Side-chain swaps in a nanobody against a GspC domain protein

The surface this nanobody covered in the models was a patch of beta strands and neighbouring loops, where leucines, isoleucines and a phenylalanine lay among polar side chains and exposed backbone. It belongs to the type II secretion system protein GspC N-terminal domain-containing protein of a Poribacteria bacterium. All structures and outcomes here were computed, and none was measured in an assay.

Target sequence, possibly one domain of the protein: MDTPRPSEPYRLLGTILASNGNSPPRAIIQTTAGHQTHLVTTGDNLDAETKIVDIQHRQVTLSTNGKQRTLRLDIRF

Starting nanobody (VHH): QLQLVESGGGLVQAGGSMRLSCAASRNIIDLLMGWHRQAPGKQRELVAKILGIETLYADSVKGRFTISRDNTKNTVYLQMNSLKVEDTAVYYCAAFDISTGETYWGQGTQVTVSS

In silico complex, binder last:
Amino acid sequence: MDTPRPSEPYRLLGTILASNGNSPPRAIIQTTAGHQTHLVTTGDNLDAETKIVDIQHRQVTLSTNGKQRTLRLDIRF
Amino acid sequence: QLQLVESGGGLVQAGGSMRLSCAASRNIIDLLMGWHRQAPGKQRELVAKILGIETLYADSVKGRFTISRDNTKNTVYLQMNSLKVEDTAVYYCAAFDISTGETYWGQGTQVTVSS
Repeated sequence: MDTPRPSEPYRLLGTILASNGNSPPRAIIQTTAGHQTHLVTTGDNLDAETKIVDIQHRQVTLSTNGKQRTLRLDIRF
Repeated sequence: QLQLVESGGGLVQAGGSMRLSCAASRNIIDLLMGWHRQAPGKQRELVAKILGIETLYADSVKGRFTISRDNTKNTVYLQMNSLKVEDTAVYYCAAFDISTGETYWGQGTQVTVSS
């Protein structure tokens, strides 16, 4: 009998905010299955239904089918 | 190829302080750097990580440990204050390469906190 899997397919490994404001912010996001790593910026798609809405210190806001949720910096590395 | 060399470990009394250093063989400015530790019979656990100025700490060390970096020396530090016996472990420096998904490890440095 399998335990329920985590509902969140992504984890936030880190954020990179430009100190001078000339570069867009970036985030390092990893899939929980397969451990694929993505370096993303605001407006990027993580998958067909999920978009990066906002990147701030230690957190990223995602939108899946118009519904927003927040990833907080994960302890894993 | 990236090599990491830890130093600064040793024996310290509970309540004491110690600073660990991790020298990298190349530039670390764009790497996710961290310190892990492994106590006897336990799994290796993340202690602290740093990417640029962003830091994260394990709950067990918050307020006592500080991770920092000096990019001009390709070096990451772990300042450990108010040490407890349960902080006794081998401490490993780690670096995560985003482009390859690989994690590089140092050889470890022993920290022993006596009561």

Numbering runs sequentially along each chain and follows no antibody scheme. Each variant was made from, and compared with, the best design so far, called the incumbent.

1. In simulations of the complex, the variant with serine in place of Thr55, in CDR2, bound far less favorably than the starting design. Thr55 had made a backbone hydrogen bond to target Arg58, and with serine the nanobody could not be placed reliably. Serine has the same backbone, so that contact did not explain the loss. Threonine's branched side chain may have helped hold the local shape.

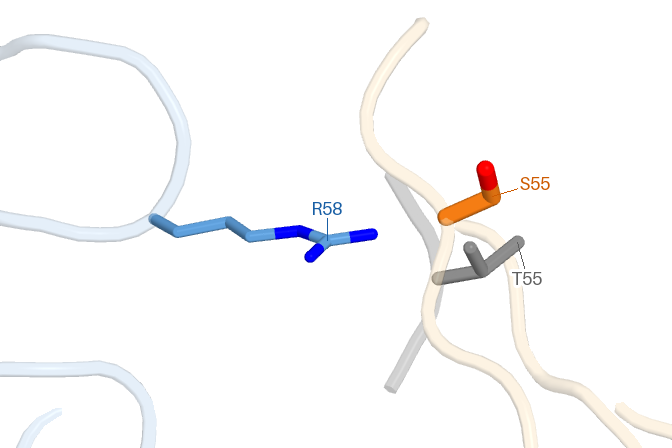
Serine in place of Thr55 near target Arg58, with the old side chain gray, the new one orange and target residues blue. The close-ups each come from a single predicted structure, whose polar contacts are dashed; only those that persist from model to model count as bonds in the text.

2. Aspartate in place of Gly52, in CDR2, was predicted to be favorable for binding. Glycine had made no lasting contact, whereas aspartate grazed target Ile16 and Leu17. So light a touch hardly accounted for the gain, which may have come from a less flexible loop. This variant became the incumbent.

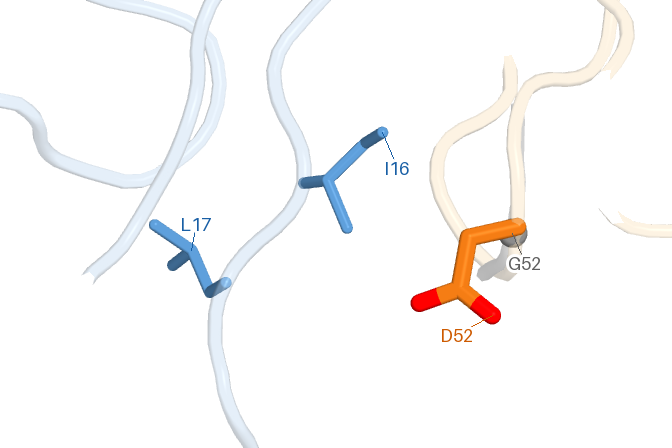
Aspartate in place of Gly52, with target Ile16 and Leu17.

3. With methionine in place of Leu32 (CDR1), tryptophan in place of Lys49 (CDR2) and valine in place of Ala94 (CDR3), the nanobody was expected to bind far less strongly. Leu32 and Ala94 had rested against target Phe77, while Lys49 had lain along target Leu73 and hydrogen-bonded to the target backbone at Leu13, Asp74 and Arg76. No convincing complex emerged. Losing the lysine's bonds was a plausible cause, but this variant could not separate the swaps.

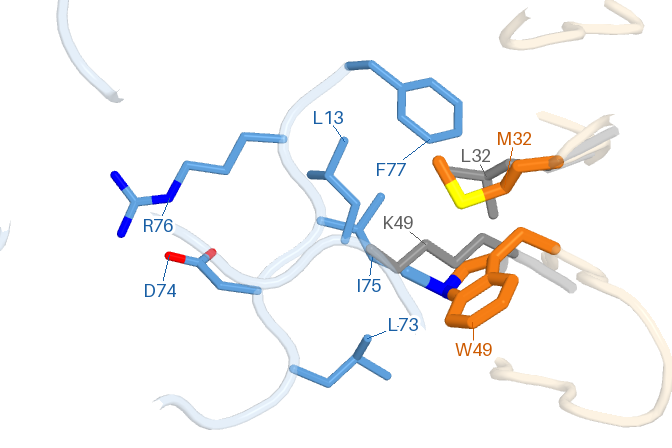
Tryptophan in place of Lys49 and methionine in place of Leu32, with target Leu13 and Leu73 through Phe77.

4. The modelled variant with glutamate in place of Ile98, in CDR3, bound much less favorably than the incumbent. Isoleucine had sat against target Ile28, and the variant had no dependable binding position. A carboxylate is costly to strip of water, which probably made it a poor partner for this nonpolar strand residue.

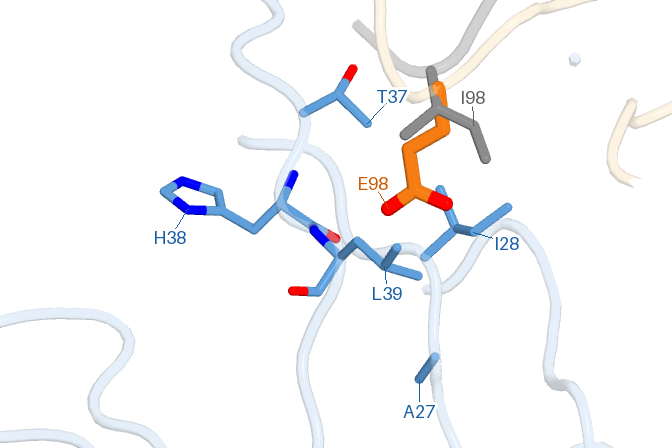
Glutamate in place of Ile98, laid onto the earlier design's pose, with target Ile28, Thr37 and Leu39.

5. Valine in place of Phe96, in CDR3, was computed to be about neutral for binding. The ring had reached target Leu13, Thr37 and Phe77. Valine kept only Phe77, while binder Leu32 picked up target Leu13, perhaps offsetting the loss. The aromatic ring seemed dispensable, but the incumbent stayed.

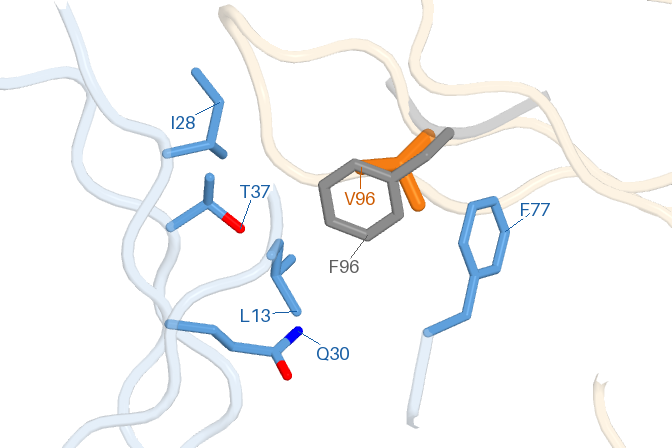
Valine in place of Phe96, with target Leu13, Thr37 and Phe77.

6. Given methionine in place of Lys49, the nanobody was predicted to bind much more weakly. The models no longer settled on a bound arrangement. Methionine is long and flexible like lysine, but has no ammonium group to donate hydrogen bonds to the backbone of target Leu13, Asp74 and Arg76. This suggested that the charged tip mattered more than the packing against target Leu73.

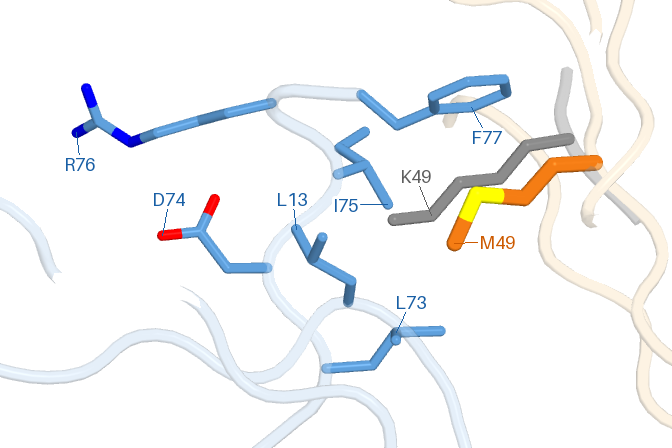
Methionine in place of Lys49, with target Leu13, Leu73, Asp74 and Arg76.

7. In simulations, the variant with leucine in place of Phe96 bound far more favorably than the incumbent, and replaced it. Leucine kept the contact with target Phe77 and gave up those with Leu13 and Thr37. Valine had done the same without benefit, so the contacts alone did not explain the gain. Leucine may have fitted the space better than either the bulky ring or the shorter valine.

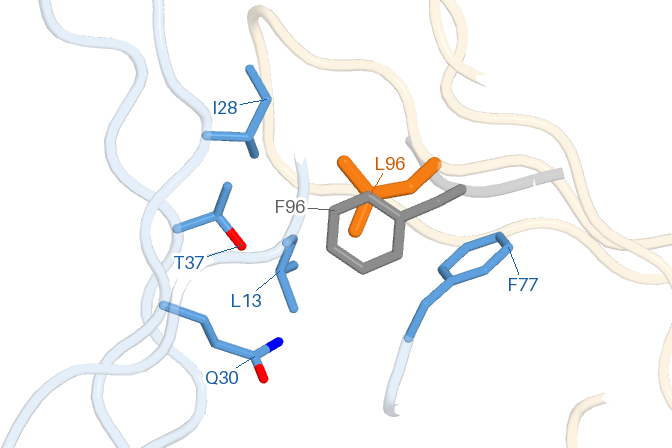
Leucine in place of Phe96, with target Leu13, Thr37 and Phe77.

8. Proline in place of Leu96 was predicted to be strongly unfavorable for binding. Proline still touched target Phe77, although binder Lys49 lost the contact it had by then with that ring. Binder Asp30 gained packing with target Ile16 and a salt bridge to target Arg26, and binder Leu32 reached target Leu13. These additions did not rescue the variant, possibly because proline, with its rigid ring and missing amide hydrogen, distorted the base of CDR3.

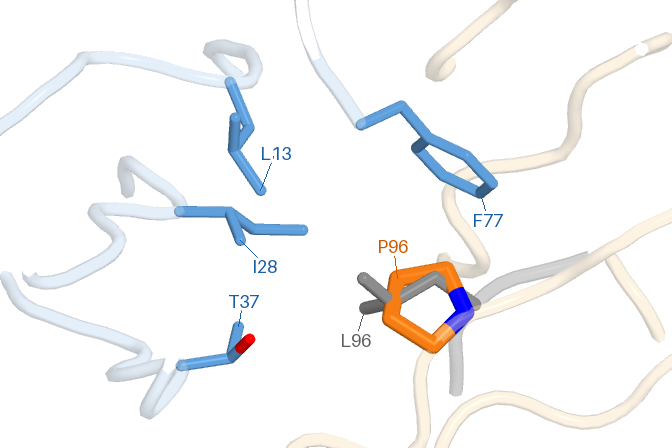
Proline in place of Leu96, with target Leu13, Ile28, Thr37 and Phe77.

9. With tyrosine in place of Leu51, in CDR2, the nanobody was expected to bind far less strongly. Leucine had lain closely over target Gly14, Thr15 and Ile16, and the variant's placement became uncertain. Because glycine lacks a side chain, a partner can approach the strand closely there, and tyrosine was probably too large for that fit.

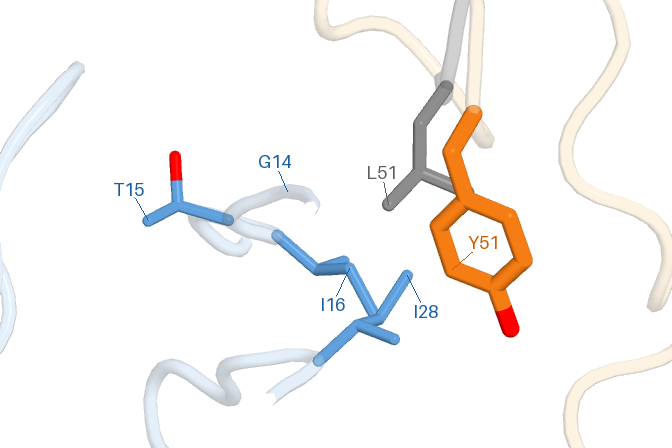
Tyrosine in place of Leu51, with target Gly14, Thr15, Ile16 and Ile28.

10. The modelled variant with tyrosine in place of Ile98 bound about as favorably as the incumbent. Tyrosine kept target Ile28, reached Leu39 and made a backbone hydrogen bond to Thr37, which binder Leu96 now touched too. The position apparently had room for a large ring, though it had not tolerated glutamate. The added contacts brought no clear advantage, so Ile98 stayed.

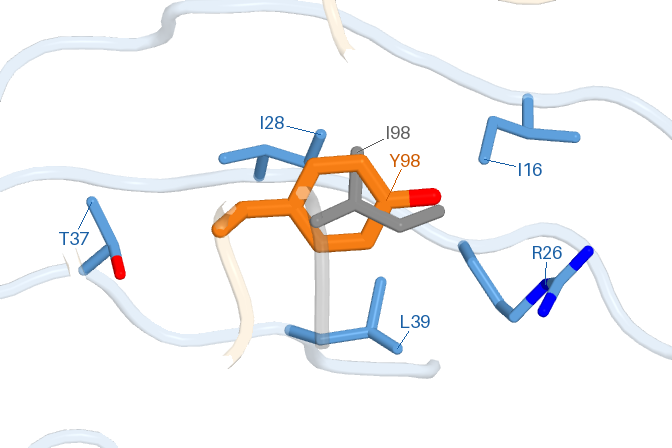
Tyrosine in place of Ile98, with target Ile28, Thr37 and Leu39.

11. Isoleucine in place of Lys49, asparagine in place of Leu51 and serine in place of Glu54, all in CDR2, were together computed to be highly unfavorable for binding. Glu54 had hydrogen-bonded to the side chain of target Thr15 and the backbone of Thr15 and Arg58, while also lying against Gly14 and Leu73. It went along with the lysine's bonds and the leucine's cover of the strand, leaving no credible complex. The share of each swap could not be told.

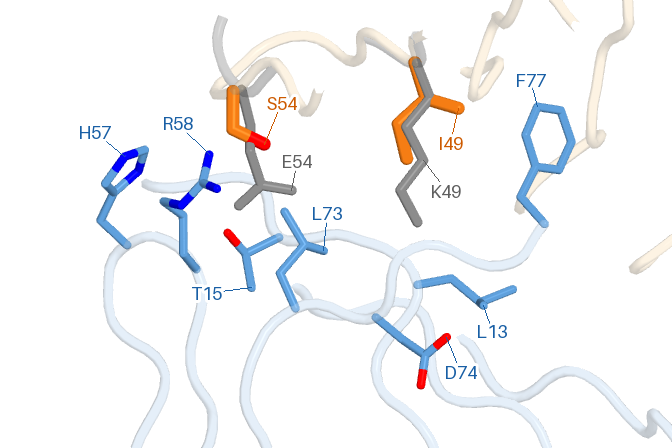
Isoleucine in place of Lys49 and serine in place of Glu54, laid onto the earlier design's pose, with target Leu13, Thr15, Arg58 and Asp74.

12. Given asparagine in place of Leu96, the nanobody was predicted to bind much more weakly. Leucine had leaned on target Phe77, and with asparagine no binding mode could be trusted. The two side chains are similar in shape, so the likely trouble was a polar amide in a hydrophobic spot.

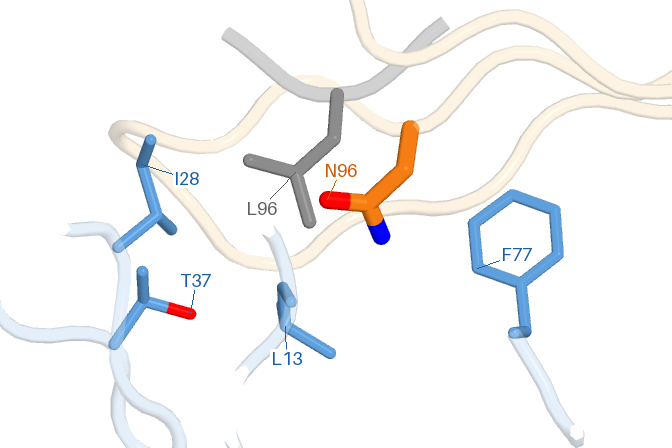
Asparagine in place of Leu96, with target Leu13, Ile28, Thr37 and Phe77.

13. In simulations, the variant with methionine in place of Leu32 bound about as well as the incumbent, and was not carried forward. Methionine kept target Phe77 and added Leu13, while binder Lys49 lost its packing against target Leu73. A flexible nonpolar chain seemed acceptable here, which pointed to the other swaps as the problem in variant 3.

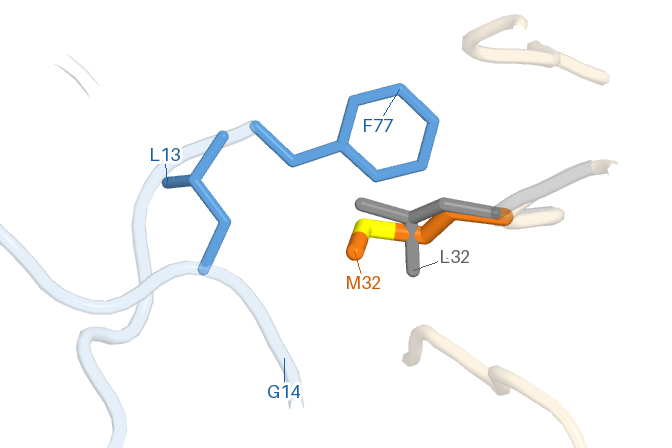
Methionine in place of Leu32, with target Leu13, Gly14 and Phe77.

14. Tyrosine in place of Leu32 was predicted to be very unfavorable for binding. Leucine had met target Phe77, but the tyrosine variant found no well-defined seat on the target. Since methionine had been tolerated, the rigid bulk of the ring or its polar hydroxyl was the probable obstacle.

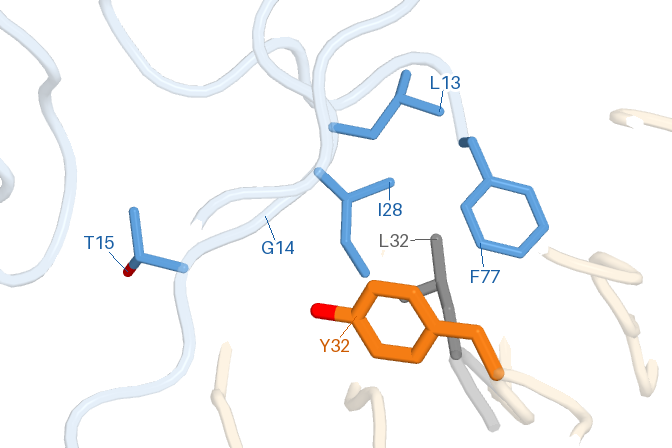
Tyrosine in place of Leu32, with target Leu13, Gly14, Ile28 and Phe77.

15. With tyrosine in place of Ser99, serine in place of Thr100 and glutamine in place of Glu102, all in CDR3, the nanobody was expected to bind more strongly. None of the old residues had touched the target consistently. Tyr99 now hydrogen-bonded to target Arg26 and lay against Leu39, while binder Ser100 and Gln102 made no persistent contact. The tyrosine offered a plausible explanation, but no variant isolated it. All three swaps entered the incumbent.

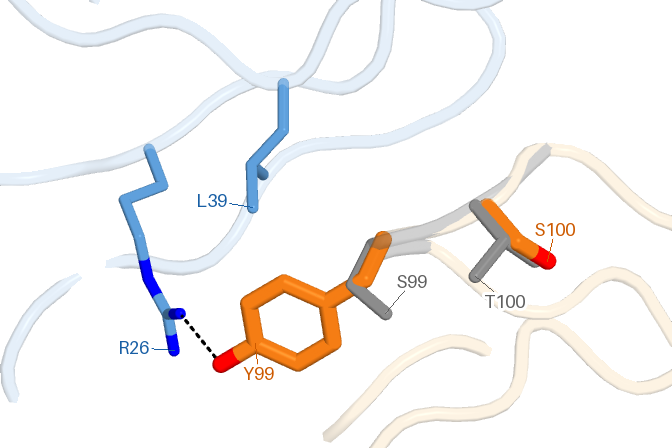
Tyrosine in place of Ser99 and serine in place of Thr100, with target Arg26 and Leu39.

16. The modelled variant with glutamine in place of Leu56, in CDR2, bound about as favorably as the incumbent. Glutamine preserved the packing against target Leu73 and Ile75 and added a hydrogen bond to the Leu73 backbone, while binder Lys49 lost touch with that residue. The new bond may only have repaid the cost of taking an amide out of water. Leu56 stayed.

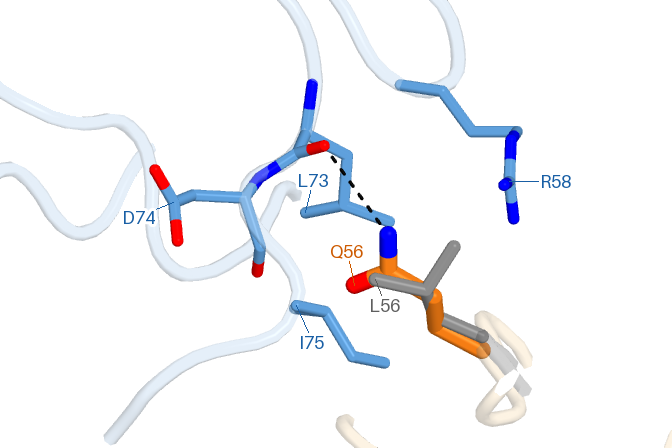
Glutamine in place of Leu56, with target Arg58, Leu73, Asp74 and Ile75.

17. Alanine in place of Gly34, in CDR1, was computed to be roughly neutral for binding. Glycine had only brushed target Phe77, and the added methyl group pressed against it. Binder Leu32 gained target Leu13, but binder Lys49 lost target Phe77. Packing seemed to have been redistributed without net gain, and the swap was not kept.

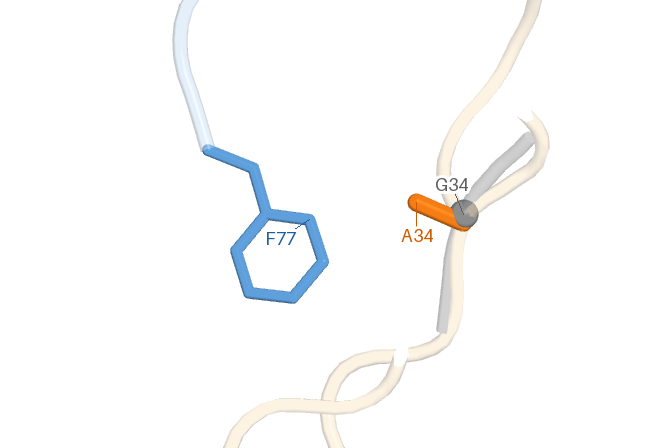
Alanine in place of Gly34, with target Phe77.

18. Given isoleucine in place of Lys49, the nanobody was predicted to bind far less strongly. Lysine had touched target Leu73 and Phe77 while bonding to the backbone of Leu13, Asp74 and Arg76, and without it no reliable complex formed in the models. Like methionine, isoleucine offered nonpolar surface but nothing to replace those bonds. This swap alone could have accounted for the outcome of variant 11.

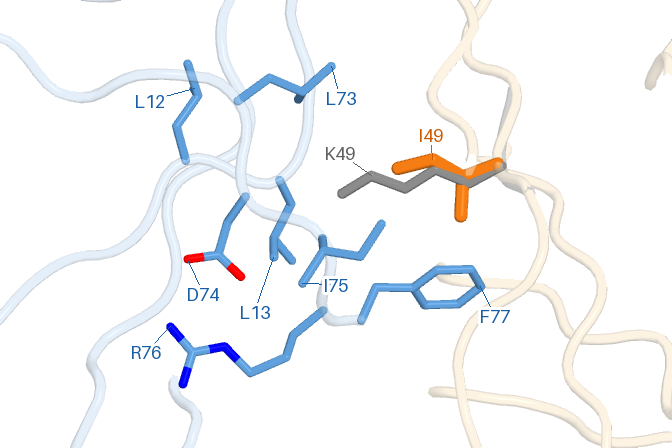
Isoleucine in place of Lys49, with target Leu13 and Leu73 through Phe77.

The best design overall was variant 15, which was predicted to bind far better than the start. It carried Asp52, Leu96, Tyr99, Ser100 and Gln102, and its interface was modelled with confidence.

Final sequence: QLQLVESGGGLVQAGGSMRLSCAASRNIIDLLMGWHRQAPGKQRELVAKILDIETLYADSVKGRFTISRDNTKNTVYLQMNSLKVEDTAVYYCAALDIYSGQTYWGQGTQVTVSS

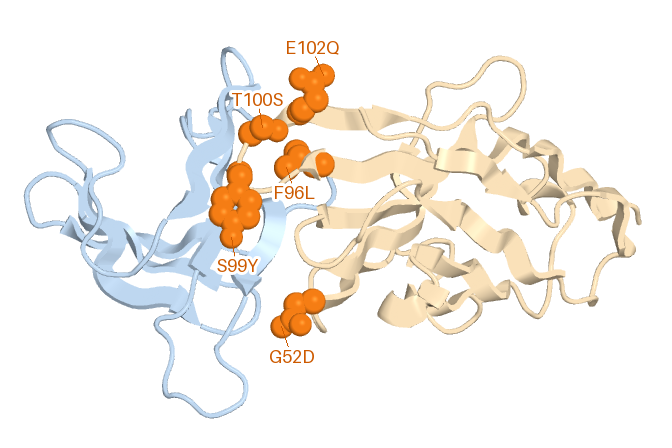
The whole final complex, with the target pale blue, the binder pale orange and the side chains that differ from the start as orange spheres.

For this target, the predictions favored a binder that satisfied exposed backbone and surrounded target Phe77 with modestly sized nonpolar side chains. In CDR2, that meant lysine at 49 to donate hydrogen bonds, leucine at 51 to lie over the strand, aspartate over glycine at 52 and threonine over serine at 55. Binder Glu54 bonded to target Thr15 and Arg58, though it was never swapped alone.

Around target Phe77, the models preferred leucine at binder position 96 and accepted leucine or methionine at 32, with Ala94 and framework His36 and Leu46 completing the enclosure. Toward target Ile28 and Leu39, they accepted isoleucine or tyrosine at binder position 98 and favored the set of swaps that included Tyr99.

The predictions argued against nonpolar replacements for binder Lys49, tyrosine at 32 or 51, proline or asparagine at 96, and glutamate at 98. Extra contacts alone were a poor guide, since several variants gained them with no improvement in predicted binding.